# Working through a minibinder for a thioredoxin domain-containing protein

A leucine on a surface helix marked this site on the target, a thioredoxin domain-containing protein from Pseudomonadota. With a phenylalanine and a methionine, it formed a greasy patch flanked by arginines.

Target sequence: MATLKTPITTSDHVRGQESAPITFVEYGDYECPHCALAHPTVDRVQLHFGRRMRFVFRHFPLTEIHPHAGIAAESAEFAGAMGPFWDMHDALFANQSSLSLPTIFVIAEQLGLSEIALRDALETGQYRNKVRSDFMGGLRSGVNGTPTFFINGVRHDGGYDYASLVAGIQMRLAADTSA

Starting binder, 64 residues: MTPRAAAIEKLAPKGVVEVEELPRKNTPEGYPERYRIRVADGRTYLAFVFDDDGELQVLPIPLT

The two are predicted to dock like this:
Amino acid sequence: MATLKTPITTSDHVRGQESAPITFVEYGDYECPHCALAHPTVDRVQLHFGRRMRFVFRHFPLTEIHPHAGIAAESAEFAGAMGPFWDMHDALFANQSSLSLPTIFVIAEQLGLSEIALRDALETGQYRNKVRSDFMGGLRSGVNGTPTFFINGVRHDGGYDYASLVAGIQMRLAADTSA
Amino acid sequence: MTPRAAAIEKLAPKGVVEVEELPRKNTPEGYPERYRIRVADGRTYLAFVFDDDGELQVLPIPLT
């Protein structure tokens, strides 16, 4: 049973109630087709569980096969430092088929972020170490592809379709409350 | 055991046919060594090799 080796910290991007009994972690890649397909499913799952779930996204860019995954991840970190991590996160997946440096700059400007500042952050690698830290933590935790999900620290080995994710989360909710 | 040998051993049950070591990434902390490995049924894996508590670990990720 693979378990998360890297606890949630203040450097993580969390959506939902901080005190939620379910922490749902995704390791993902903005250029991975499976991650883009999972994106609306994750939204649906979060809506279903409401206040009972918080969602955490961590970077696992497969730069060997996805040429823009690294700069997309760094751009999401840039947006997060300025405020709108989740808007950038959503927009990167929504524009996956045309993901490129120019497209990322357009997205940044649409979110009220400076293209000049983002270009500087990418050129200097300001957020590269955060992305690398997520990646290394994923390796140590047993991330075996993208997307990989952890539910309360336990890797979800089922499918990432809606029914499979809901069932996995319900199982962990029952386990935690039946002490 | 070398990182290359560890990667080959991990995928040996699938019948390793080809092993390519990818260029090392230059970082102060080190980055895992990476191997692209093709196996007998034609599938390709990206194998990450890294030290965890003094023991080499191998994590293969299927590319195909």

Every structure and outcome here came from computer prediction, and none was measured at the bench.

At the start, binder Pro32, Phe48, Phe50 and Leu59 surrounded that leucine, target Leu139. Binder Arg34 and Leu46 met Glu64 on a target loop. Each design made substitutions in the baseline, the best binder up to that point.

## Design 1

Glu33 to Asp ranked better and became the baseline. Neither acid held a steady contact with the target from this spot on strand 3. Binder Phe48 newly reached target Leu62, so the benefit may have been indirect.

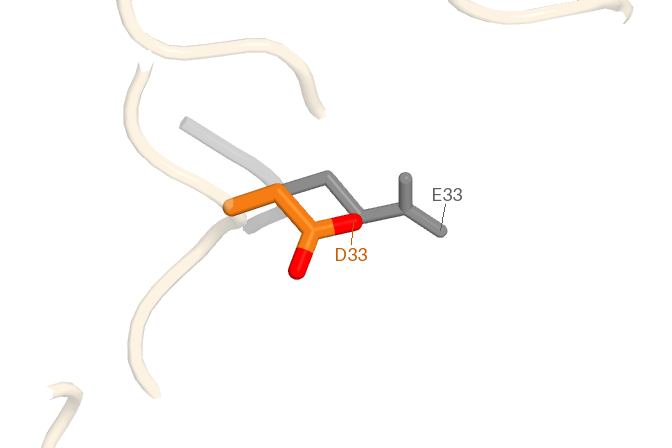
Glu33 to Asp, old side chain gray and new orange, with no target residue (otherwise blue) near enough to draw. Each close-up shows one of several predicted models, with close polar atoms joined by dashes; the description keeps to bonds found in a majority of the models.

## Design 2

Phe48 to Trp with Leu59 to Phe came out far behind in the prediction. On strands 4 and 5, the original pair had covered target Leu62, Phe135, Leu139 and Val143. The new binder could not be placed reliably. The larger rings may have crowded the patch, though either substitution could have been responsible.

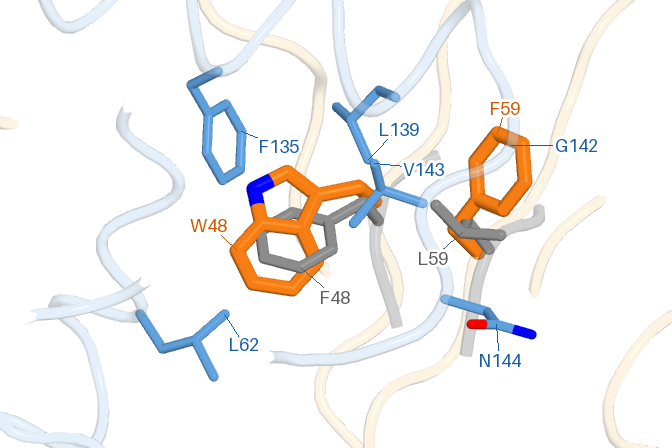
Phe48 to Trp and Leu59 to Phe, with target Leu62, Phe135, Leu139 and Val143.

## Design 3

Pro32 to Ile with Gln57 to Arg was predicted to bind far more tightly, and both were kept. On strand 3, Ile32 touched target Phe135, Met136 and Leu139, as proline had. On strand 5, where glutamine had made no lasting contact, Arg57 hydrogen-bonded to the backbone of target Arg140, despite lying near the target's positively charged Lys5.

Binder Lys25 also gained a salt bridge to target Glu64, and the binder's Asn26 backbone bonded to target Arg132, while binder Tyr31 left the helix. Removing proline's backbone constraint may have let this region resettle, but neither substitution was tested alone.

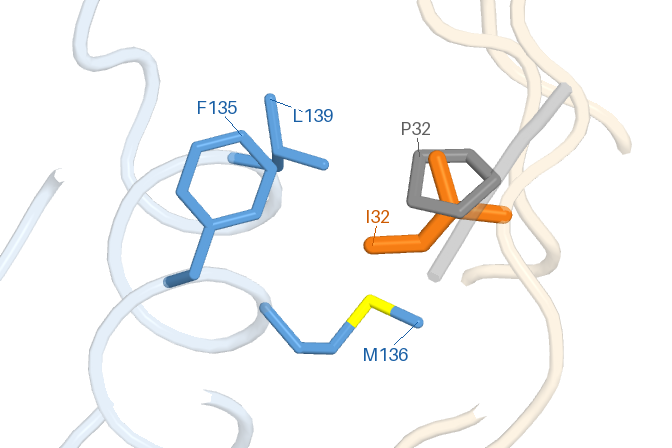
Pro32 to Ile, with target Phe135, Met136 and Leu139.

## Design 4

Arg43 to Ser with Leu59 to Gln came out ahead and formed the next baseline. Position 43, on strand 4, stayed off the interface. Gln59 still lay against target Leu139 but gave up leucine's contacts with target Gly142, Val143 and Asn144, while binder Leu22 reached target Glu64. An amide might suit the edge of a greasy patch, but the contacts did not clearly explain the gain.

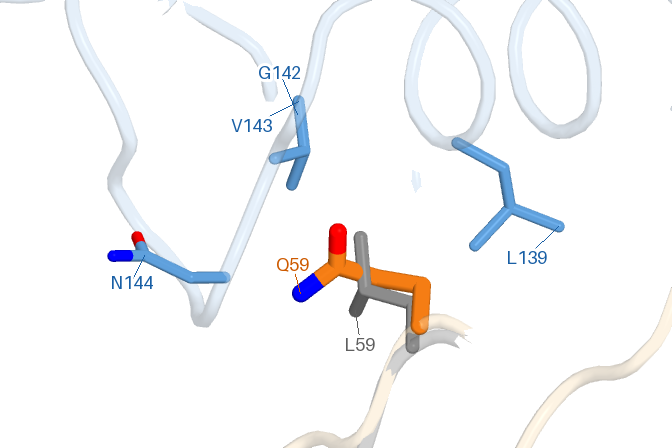
Leu59 to Gln, with target Leu139, Gly142, Val143 and Asn144.

## Design 5

Phe48 to Ile ranked worse. The ring had stretched from Leu62 and Glu64 on the target loop to Phe135 and Leu139 on the target helix. Isoleucine kept only the helix side, suggesting that this position needed reach as well as hydrophobicity.

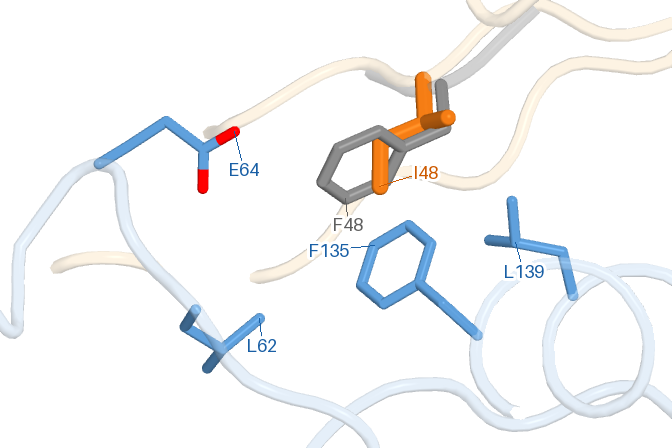
Phe48 to Ile, with target Leu62, Glu64, Phe135 and Leu139.

## Design 6

Pro62 to Ala left the ranking about level and was not kept. Proline, on strand 5, had only grazed target Asn144, and alanine made no stable contact, so there was apparently little to lose.

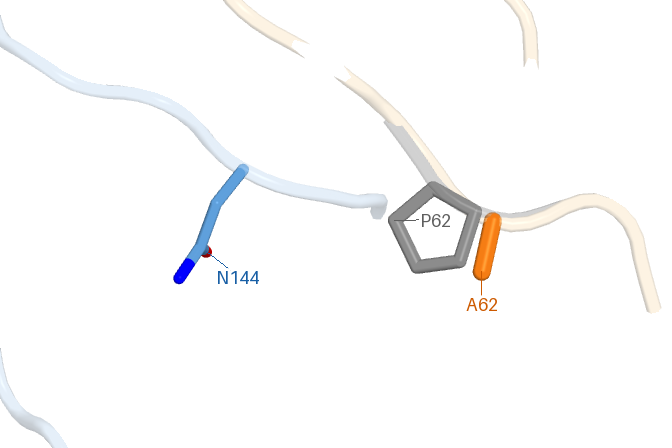
Pro62 to Ala, with target Asn144.

## Design 7

With Leu46 to Trp, predicted binding weakened. From strand 4, tryptophan kept leucine's contact with target Glu64 and added target Ile65. However, binder Phe48 lost target Leu62, and binder Leu22 lost target Glu64. The bulky ring probably gained its extra surface at its neighbours' expense.

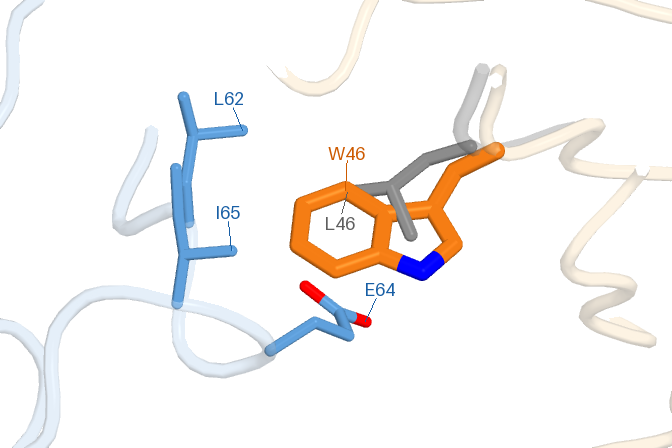
Leu46 to Trp, with target Leu62, Glu64 and Ile65.

## Design 8

Pro28 to His with Leu46 to Ile fell behind the baseline. Ile46 still met target Glu64, but His28 only brushed target Asn129, where the loop proline had rested. Binder Thr27 and Glu29 lost their packing against target Met136 and Ser133, respectively. That hinted at a disturbed loop, without clearing Ile46.

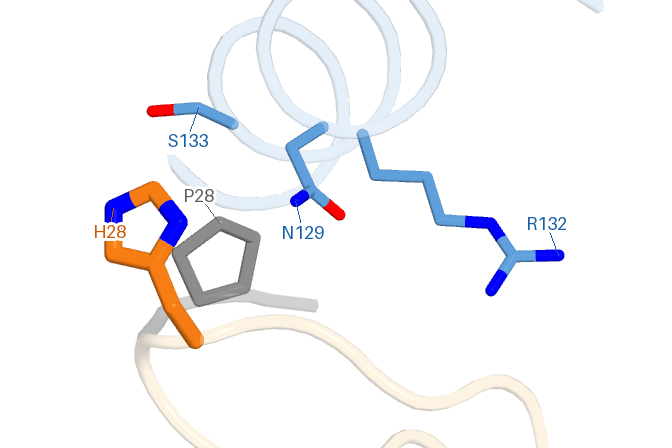
Pro28 to His, with target Asn129, Arg132 and Ser133.

## Design 9

Asn26 to Asp with Arg34 to Tyr ranked worse. Position 26, on strand 2, kept its backbone hydrogen bond to target Arg132. On strand 3, Tyr34 replaced the salt bridge to target Glu64 with a hydrogen bond, and binder Phe48 lost touch with that glutamate. Either the new ring or the drop in positive charge could have contributed.

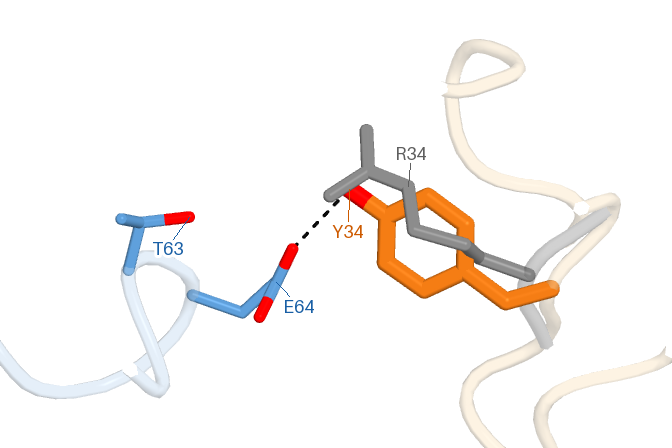
Arg34 to Tyr, with target Thr63 and Glu64.

## Design 10

Arg34 to Ser roughly tied with the baseline, which stayed in place. Serine scarcely reached target Glu64, giving up both packing and the salt bridge. That ion pair was apparently worth little, as is common when water competes for exposed charges.

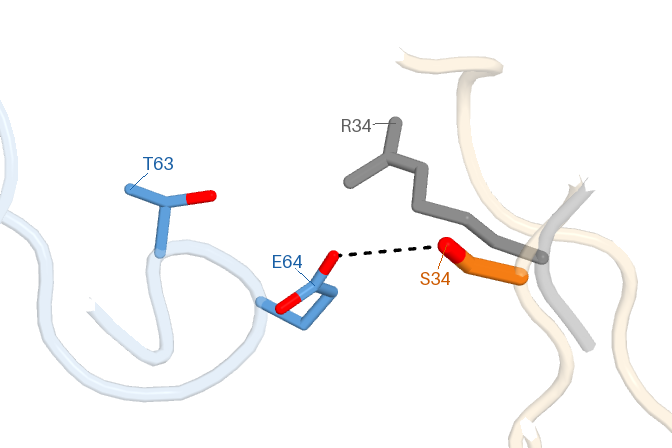
Arg34 to Ser, with target Thr63 and Glu64.

## Design 11

Lys25 to His with Leu46 to Lys was predicted to bind far more weakly. On strand 2, His25 stayed against target Arg132 but lost the salt bridge to target Glu64. Lys46 formed its own bridge to that glutamate, while binder Phe48 slipped off target Leu62. Supplying the charge from another position seemed a poor trade, although the two effects could not be separated.

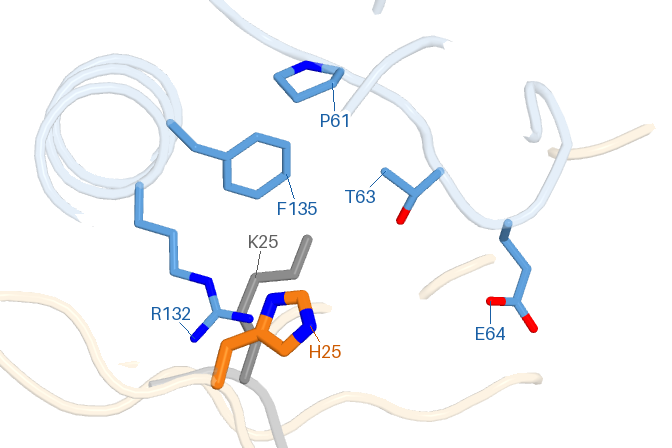
Lys25 to His, with target Thr63, Glu64, Arg132 and Phe135.

## Design 12

Glu29 to Pro with Gln59 to Leu ranked far worse. In the binder loop, Glu29 had hydrogen-bonded to target Ser133 and, through its backbone, to target Arg140. Proline held neither bond. Position 59 touched target Leu139 either way, so the loop was the more visible suspect, though restoring leucine may also have hurt.

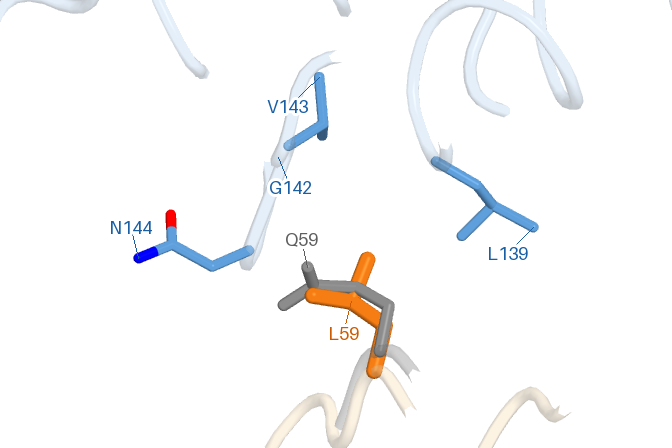
Gln59 to Leu, with target Leu139, Gly142, Val143 and Asn144.

## Design 13

Pro28 to Ile came out behind in the prediction. Like histidine earlier, isoleucine only skimmed target Asn129, and binder Thr27 again lost target Met136. Proline's rigid ring plausibly held the loop in a shape that fitted the helix.

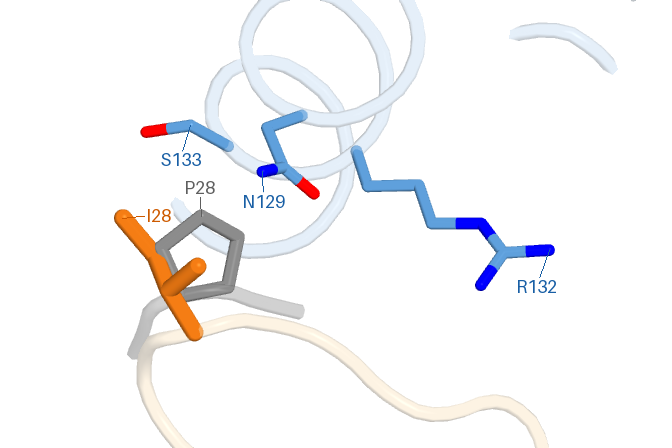
Pro28 to Ile, with target Asn129, Arg132 and Ser133.

## Design 14

Ile61 to His lowered the predicted affinity. Isoleucine, on strand 5, had nestled against target Phe60 and Asn144, whereas histidine met target Leu62 and Gly145. A branched hydrocarbon probably suited the space beside the phenylalanine better than a flat, polar ring.

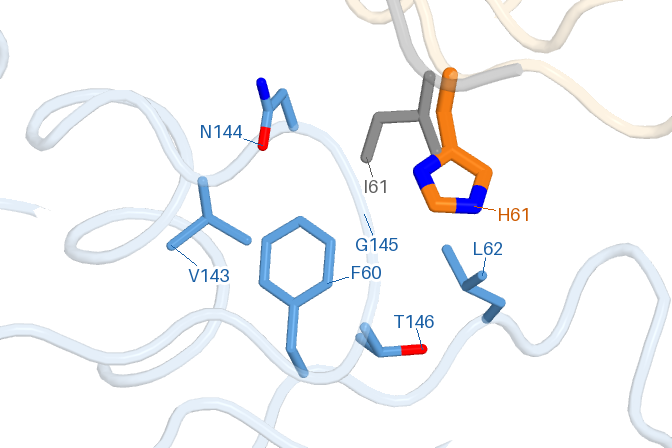
Ile61 to His, with target Phe60, Leu62, Asn144 and Gly145.

## Design 15

Thr27 to Pro with Ile32 to Pro landed far behind. On strand 2, Pro27 lost threonine's contacts with target Arg132 and Met136, while Pro32 kept target Met136 and Leu139 but lost Phe135. The binder's Lys25 salt bridge and Asn26 backbone bond, both gained in design 3, vanished. Proline lacks a backbone NH and fits strands poorly, so either substitution could have distorted this region.

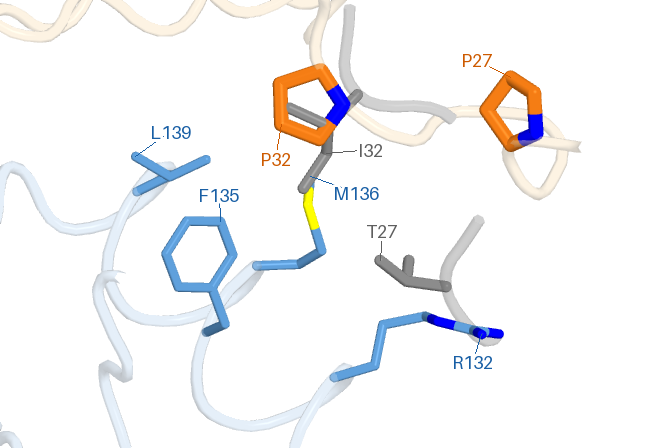
Thr27 to Pro and Ile32 to Pro, with target Arg132, Phe135, Met136 and Leu139.

## Design 16

Gly30 to Trp with Phe50 to Glu ranked far worse, and no trustworthy binding arrangement emerged. Gly30, on strand 3, had just brushed target Met136, while Phe50, on strand 4, had covered target Met136, Leu139 and Arg140. Putting a charge on that largely greasy surface was probably costly, and tryptophan may not have fitted in glycine's place.

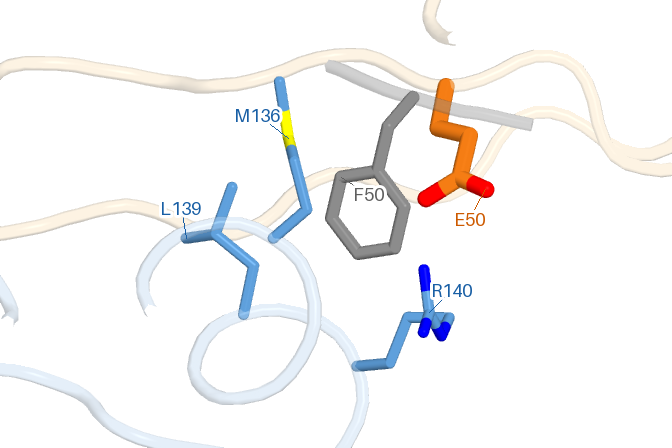
Phe50 to Glu, with target Met136, Leu139 and Arg140.

## Design 17

Asn26 to Trp made no appreciable difference to the ranking and was not adopted. The hydrogen bond to target Arg132 survived. It came from the binder's backbone, which likely explained why such a different side chain was tolerated.

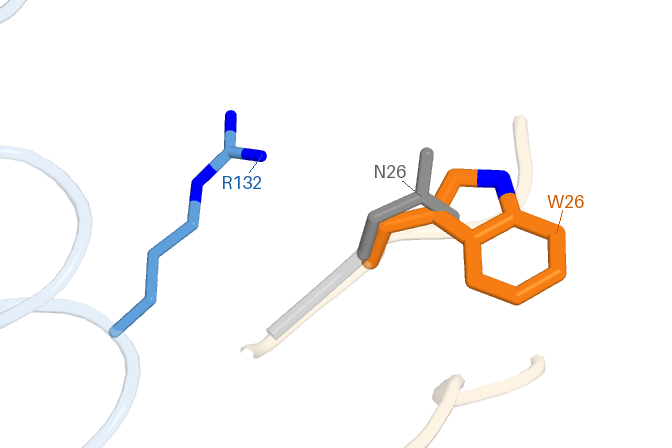
Asn26 to Trp, with target Arg132.

## The best design and what the target wanted

Design 4 remained the best, ranking far above the start with a confidently predicted interface. It carried Pro32 to Ile, Glu33 to Asp, Arg43 to Ser, Gln57 to Arg and Leu59 to Gln.

Final sequence: MTPRAAAIEKLAPKGVVEVEELPRKNTPEGYIDRYRIRVADGSTYLAFVFDDDGELRVQPIPLT

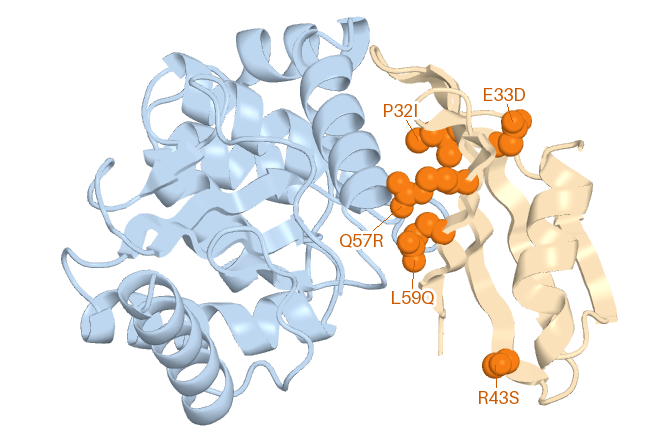
The final complex, target pale blue and binder pale orange, with side chains changed from the start as orange spheres.

The predictions favored well-fitted hydrophobic cover over target Phe135, Met136 and Leu139, supplied by binder Ile32, Phe48 and Phe50, with polar Gln59 alongside. Single substitutions most directly supported a phenyl ring at binder position 48, medium-sized aliphatic side chains at 46 and 61, proline at 28 and the shorter acid at 33.

Around that core, they favored binder Lys25 pairing with target Glu64, binder Glu29 bonding to target Ser133, and binder Arg57 reaching the backbone of target Arg140, although this evidence came from paired substitutions. Binder positions 26, 34 and 62 each tolerated a quite different side chain.

The changes to avoid, going by the predictions, were extra bulk at binder position 46, a shorter side chain at 48 and a polar ring at 61. Combinations that enlarged 48 and 59, put charge at 46 or 50, or placed proline at 27, 29 or 32 fared worst.